A methionine at the start of a helix marked the binding site on the ATP-dependent Clp protease adapter protein ClpS from Planctomycetia. The binder was a 63-residue helical miniprotein. All structures and binding effects described here were predicted by computation, not measured.

Target sequence: MSSPAITLPKTRPEEQTDTRTKRQPPYAVILHNDDLSTMEFVVTVLRKVFGYTVEKCVQMMLEAHNQNRCVVWTGTMELAELKADQIISCGPDPDRADQGAEPLRVSVEPAA

Starting binder sequence: GLSEEERAREAMKRRMINFLGFLIRVYQEDVEALDPEDEEGKENIRLLVARKKEISEMYEALL

Computed backbone of the complex, before any changes:
Amino acid sequence: MSSPAITLPKTRPEEQTDTRTKRQPPYAVILHNDDLSTMEFVVTVLRKVFGYTVEKCVQMMLEAHNQNRCVVWTGTMELAELKADQIISCGPDPDRADQGAEPLRVSVEPAA
Amino acid sequence: GLSEEERAREAMKRRMINFLGFLIRVYQEDVEALDPEDEEGKENIRLLVARKKEISEMYEALL
Repeated sequence: MSSPAITLPKTRPEEQTDTRTKRQPPYAVILHNDDLSTMEFVVTVLRKVFGYTVEKCVQMMLEAHNQNRCVVWTGTMELAELKADQIISCGPDPDRADQGAEPLRVSVEPAA
Repeated sequence: GLSEEERAREAMKRRMINFLGFLIRVYQEDVEALDPEDEEGKENIRLLVARKKEISEMYEALL
């Protein structure tokens, strides 16, 4: 009797699982100051997009006003871009639309 | 001072009154969304009611 031969299985599919073991640099979503939109609208948008407490949303709105910018979220670039798009998709403040309000200004930046 | 400056101060005061009224409503909505029989819900209700009370006091002071 010959030694058992391990027959090569018919083509085993190359299972390529994309394991994301490398760290990604974090990205920040930055809310910029907006003197035309109401405070109510800014708080409403932050609550809707991020689900933060009303107190946190107020603190962020005030920081954007007082410091001209506020980091409102950090994470992966893809999710940061999604969050920024969600803010923009809330559109302009309807209570200020006839005064030329635009969607809240946001940017996505590397978080150093 | 000019009456335009006085109008601007009154408009800002009305804006703040309106915003505090908005916050009172939002805090109340958040309280009502919590389960008062849940232990975590009870603690969160207490915190929200305390914050709502603080905002209500600021609101009344501006009226």

That methionine, M39, formed a largely nonpolar patch with target E40, V43 and M61, covered by F19 on the binder's first helix. Along the same helix, binder F22 lay against E40 and V43, V26 and Y27 met target V54, and D30 paired with target R47. Each trial mutated the best design so far, called the parent.

## Trial 1: Positions 27 and 30

The binder received Y27R and D30E, and predicted affinity fell far below the parent's. Y27 had rested on target V54, and D30 had formed the salt bridge to R47. Arginine may have suited that valine poorly, but no reliable complex emerged to show it.

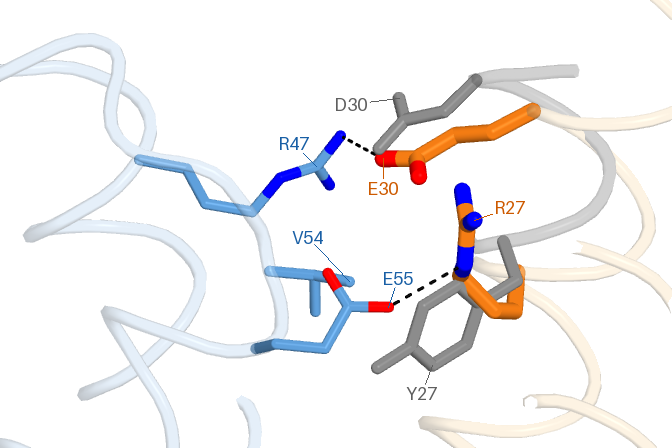
Y27R and D30E beside target R47, V54 and E55, with old side chains gray, new ones orange and target residues blue. Dashes in these pictures mark polar contacts in a single prediction; the text counts only contacts that most of the models share.

## Trial 2: Positions 32, 50 and 52

With E32A, A50E and K52M installed, the binder was predicted to be greatly inferior. None of these positions had held a steady contact with the target, so lost contacts could not explain why the complex became uncertain.

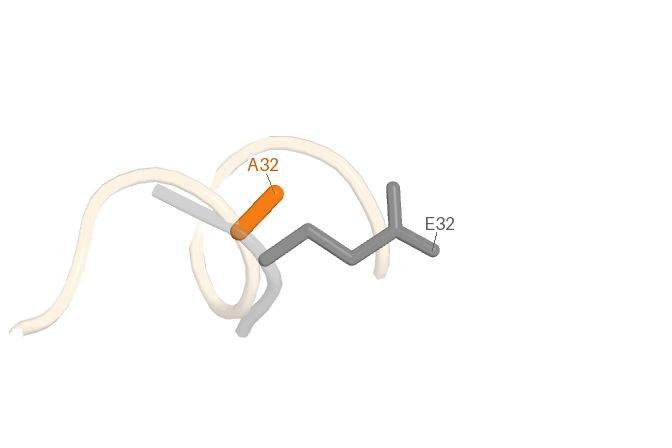
E32A, laid onto the parent's pose, with no target residue near enough to draw.

## Trial 3: Positions 18 and 19

N18D and F19N brought a severe impairment of modelled binding, and no dependable binding mode remained. Asparagine placed a small polar group where F19 had covered target M39, V43 and M61. Aspartate, at a position that had grazed target E40, may have added repulsion.

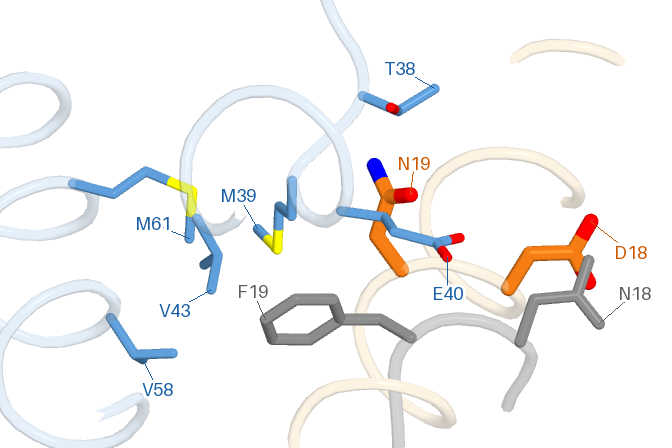
F19N and N18D near target M39, E40, V43 and M61.

## Trial 4: Positions 19 and 22

The F19L, F22M variant was expected to bind much more weakly than the parent. Its placement was unresolved. Both replacements were hydrophobic, but neither kept the flat ring that had lain across target E40 and V43, suggesting that shape mattered.

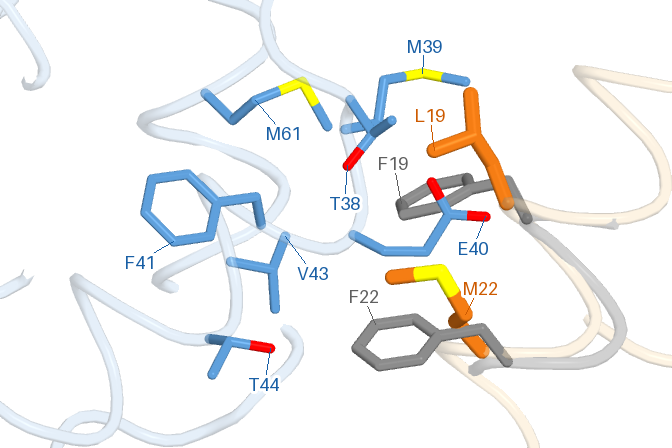
F19L and F22M, laid onto the parent's pose, near target M39, E40, V43 and M61.

## Trial 5: Positions 15, 18 and 30

After R15Y, N18D and D30T, computed affinity dropped steeply. Tyrosine removed a positive charge near target R96, but threonine gave up the salt bridge to R47, and aspartate brought an acid toward E40. No trustworthy structure was available to separate these effects.

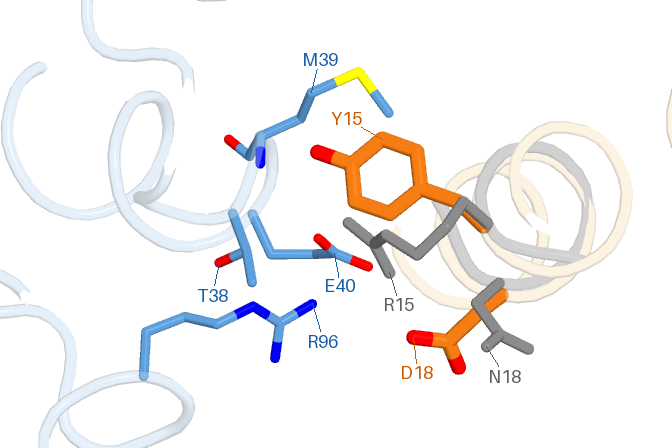
R15Y and N18D, laid onto the parent's pose, near target M39, E40 and R96.

## Trial 6: Positions 22 and 27

Carrying F22Y and Y27F, the binder proved far poorer in prediction and could not be placed reliably. One ring gained a hydroxyl beside target E40 and V43, while the ring on V54 lost one. Keeping both positions aromatic was not enough.

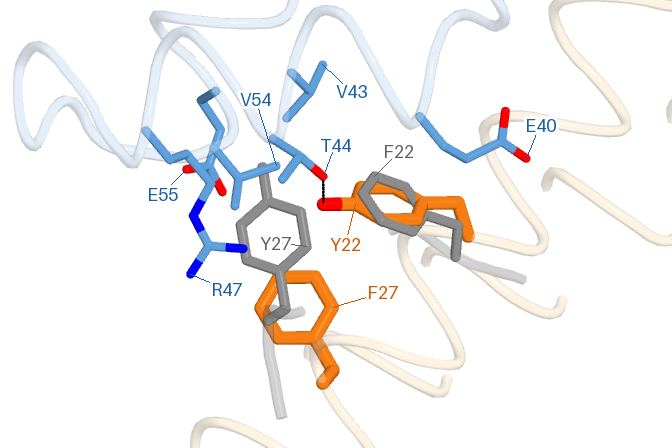
F22Y and Y27F near target E40, V43 and V54.

## Trial 7: Positions 15, 30 and 51

R15E, D30E and R51L enhanced predicted binding, and this variant became the parent. Binder position 15, formerly a like charge beside target R96, now brushed M39. E30 kept the bridge to R47, and L51, like the arginine before it, only skimmed target E55. Binder F19 gained a backbone hydrogen bond to E40. Relief of repulsion was a plausible cause, though the three mutations were not tested separately.

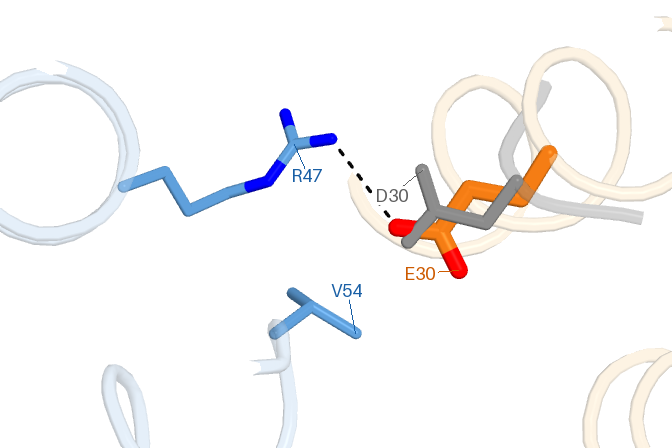
D30E beside target R47 and V54.

## Trial 8: Positions 26, 27 and 30

With V26T, Y27F and E30Y, the binder was expected to bind far more weakly, and its position became uncertain. Threonine put a hydroxyl where valine had met target V54. Phenylalanine could not keep the parent's hydrogen bond from Y27 to target E55, nor tyrosine the salt bridge to R47.

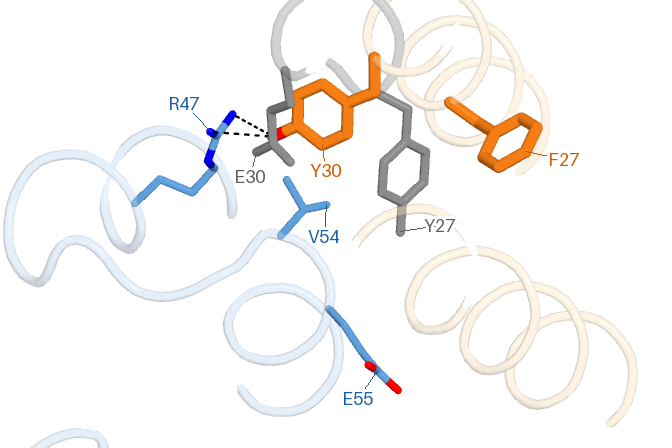
Y27F and E30Y near target R47, V54 and E55.

## Trial 9: Positions 18, 28 and 50

N18S, Q28K and A50E sharply decreased predicted affinity, leaving no credible complex. N18 had only grazed target E40, and the other two had no steady partner, so the contacts explained little. A50E also featured in trial 2 and may have disturbed the binder's second helix.

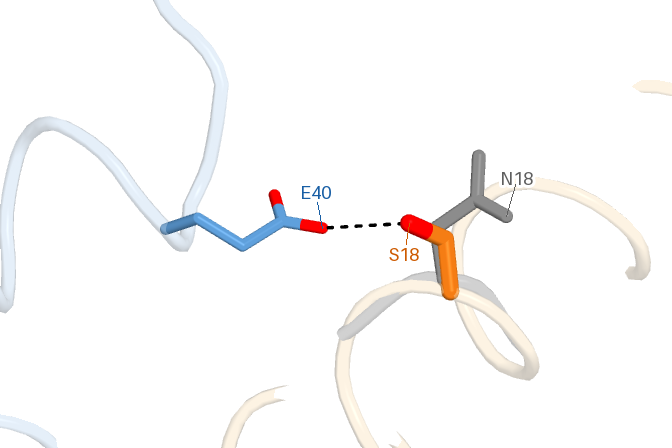
N18S beside target E40.

## Trial 10: Positions 19 and 26

Given F19V and V26L, the binder was modelled as roughly equivalent to the parent, which was retained. It adopted a different pose. V19 met target E55 and V58 instead of the patch around M39, and L26 lost the contact with V54. The ring at position 19 thus appeared dispensable in another arrangement.

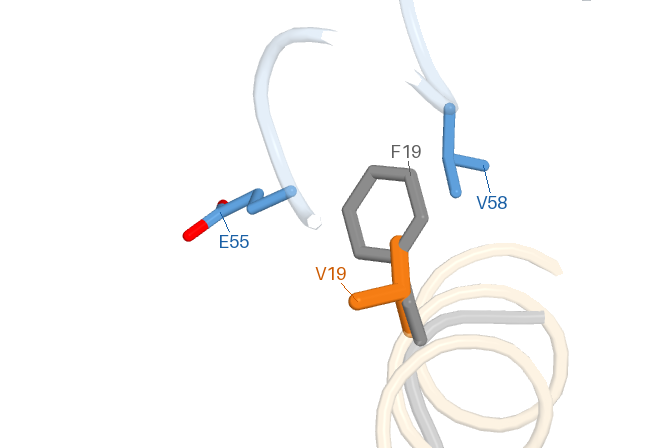
F19V near target E55 and V58, with the parent laid onto the new pose.

## Trial 11: Positions 18 and 27

N18Y and Y27H greatly impaired computed binding, and no arrangement was convincing. Tyrosine added bulk beside target E40. Histidine, shorter and more polar than Y27, may have been unable to both cover target V54 and reach E55.

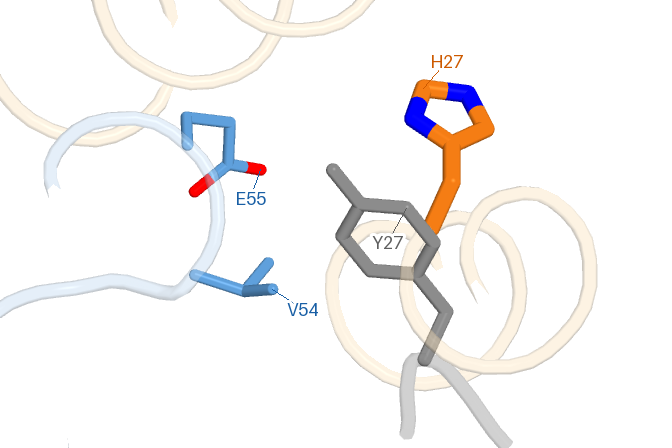
Y27H near target V54 and E55.

## Trial 12: Positions 15, 18 and 33

The E15N, N18S, A33E variant was predicted to bind much less strongly than the parent. In a shifted pose, S18 gained a hydrogen bond to target E40, N15 lightly touched M39 and R96, and E33 found no steady partner. Losing the negative charge near R96 may have outweighed the new bond.

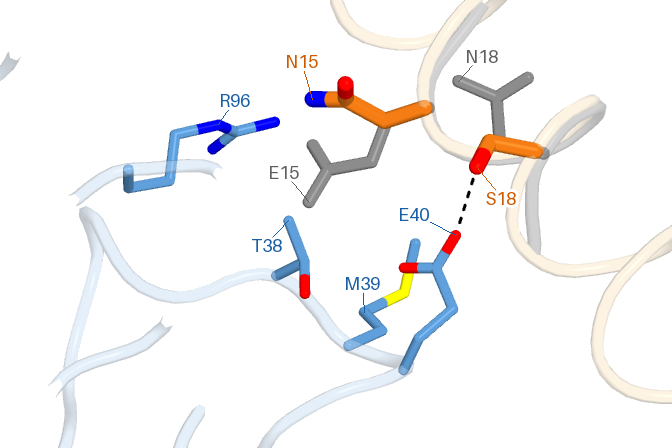
E15N and N18S near target M39, E40 and R96.

## Trial 13: Positions 22 and 23

F22Y and L23F lowered modelled affinity by a wide margin, with no settled complex. As in trial 6, a hydroxyl joined the ring lying on target E40 and V43. Binder L23 had just reached target V54 and V58, and phenylalanine may have crowded them.

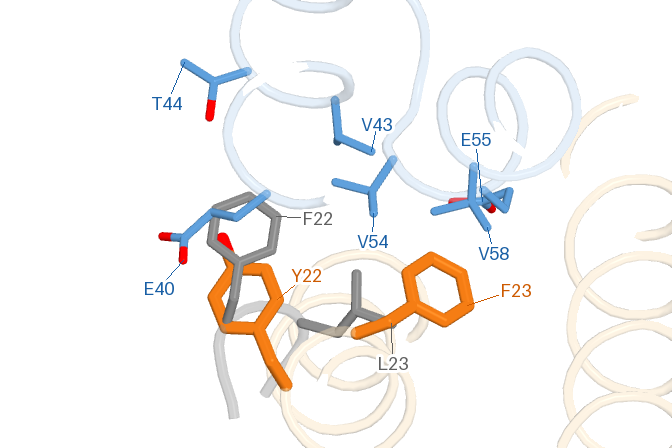
L23F and F22Y near target E40, V43, V54 and V58.

## Trial 14: Positions 18 and 27

With N18S and Y27F in place, the binder was predicted to be far inferior and could not be positioned with confidence. Serine shortened a marginal contact with target E40, and phenylalanine removed the hydroxyl bonded to E55. Each had appeared in earlier setbacks, but never alone.

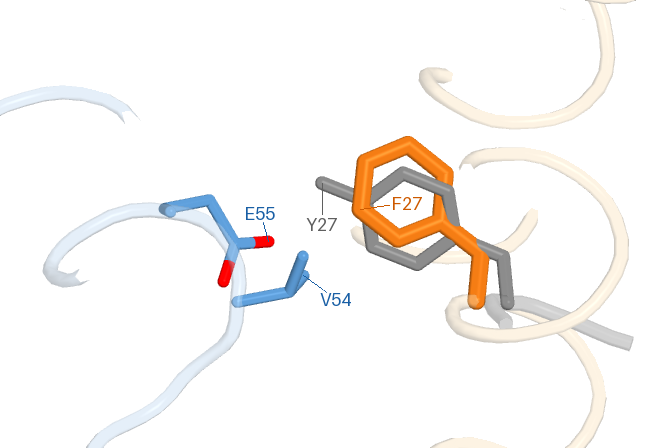
Y27F beside target V54 and E55.

## Trial 15: Positions 20 and 47

L20Q and L47I produced a large enhancement of predicted binding, giving a new parent. Neither leucine had steadily touched the target, nor did Q20, but the pose shifted and binder I47 settled against target E55. Binder E15 now lay on T38 and hydrogen-bonded to the M39 backbone.

These gains apparently outweighed the losses: binder Y27 left target V54 and E55, F19 lost its backbone bond to E40, and E30 approached the like-charged E55. Either mutation could have prompted the shift.

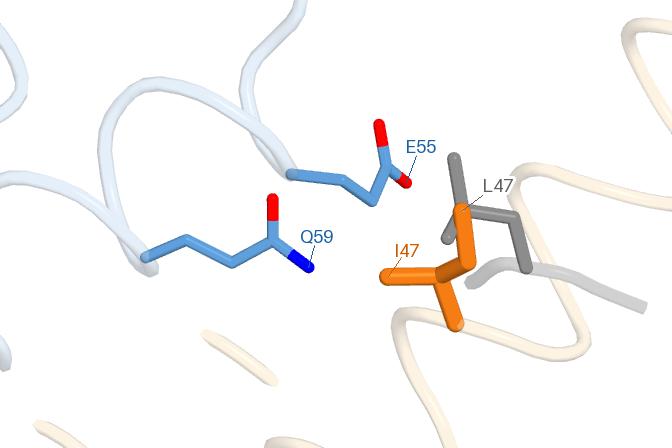
L47I near target E55 and Q59, with the parent laid onto the new pose.

## Trial 16: Positions 16 and 56

The binder bearing M16L and S56V was computed to bind more strongly than the parent, and both mutations were kept. Binder M16 had only skimmed target M39, whereas the branched leucine fitted against it. Position 56 had no steady contact before or after, so closer packing on M39 was the likelier, though unisolated, cause.

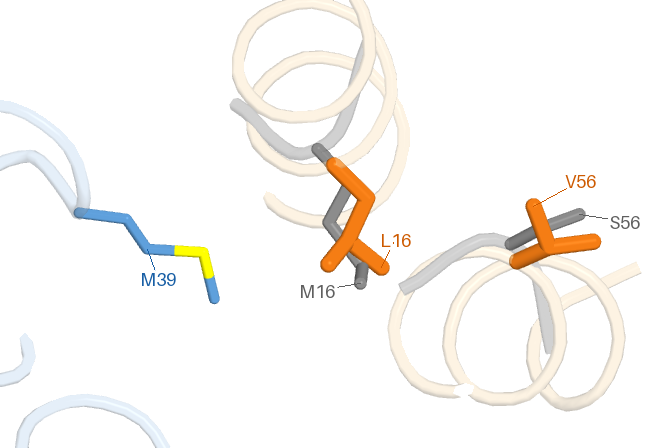
M16L and S56V, with target M39.

## What the predictions favored

The design from trial 16 was the best overall, with a confidently modelled interface and predicted binding far above the starting binder's. It carried R15E, M16L, L20Q, D30E, L47I, R51L and S56V.

Final binder sequence: GLSEEERAREAMKRELINFQGFLIRVYQEEVEALDPEDEEGKENIRILVALKKEIVEMYEALL

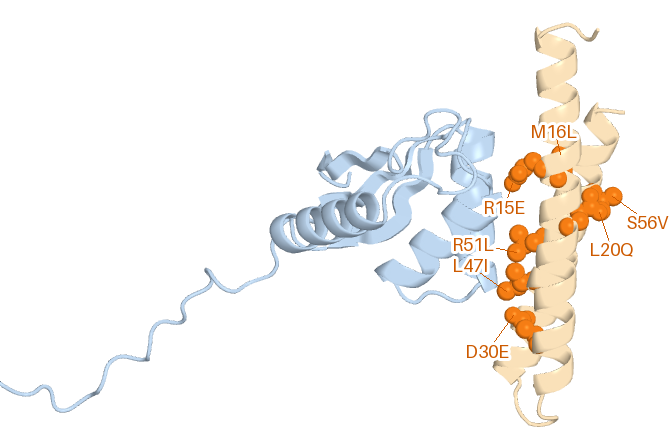
The final complex, with the target pale blue, the binder pale orange and side chains changed from the start as orange spheres.

The predictions favored hydrophobic cover from the binder's first helix: L16 on target M39, F19 across M39, E40, V43, V58 and M61, F22 on E40, V43 and V54, and V26 on V54. Glutamate suited position 15, where it finally both bonded to the M39 backbone and formed a salt bridge with target R96.

On the second helix, the favored side chains were mostly aliphatic. Binder I47, L48 and L51 lay against target E55, while binder I55 and M58 covered target L62. Binder E54 added a hydrogen bond to target N66.

Changes to avoid, each tested only alongside others, included replacing binder N18 or F22, making position 19 polar, and putting glutamate at position 50. Replacing Y27 also fared badly in the earlier pose, although its contacts, like the salt bridge to target R47, were absent from the final interface.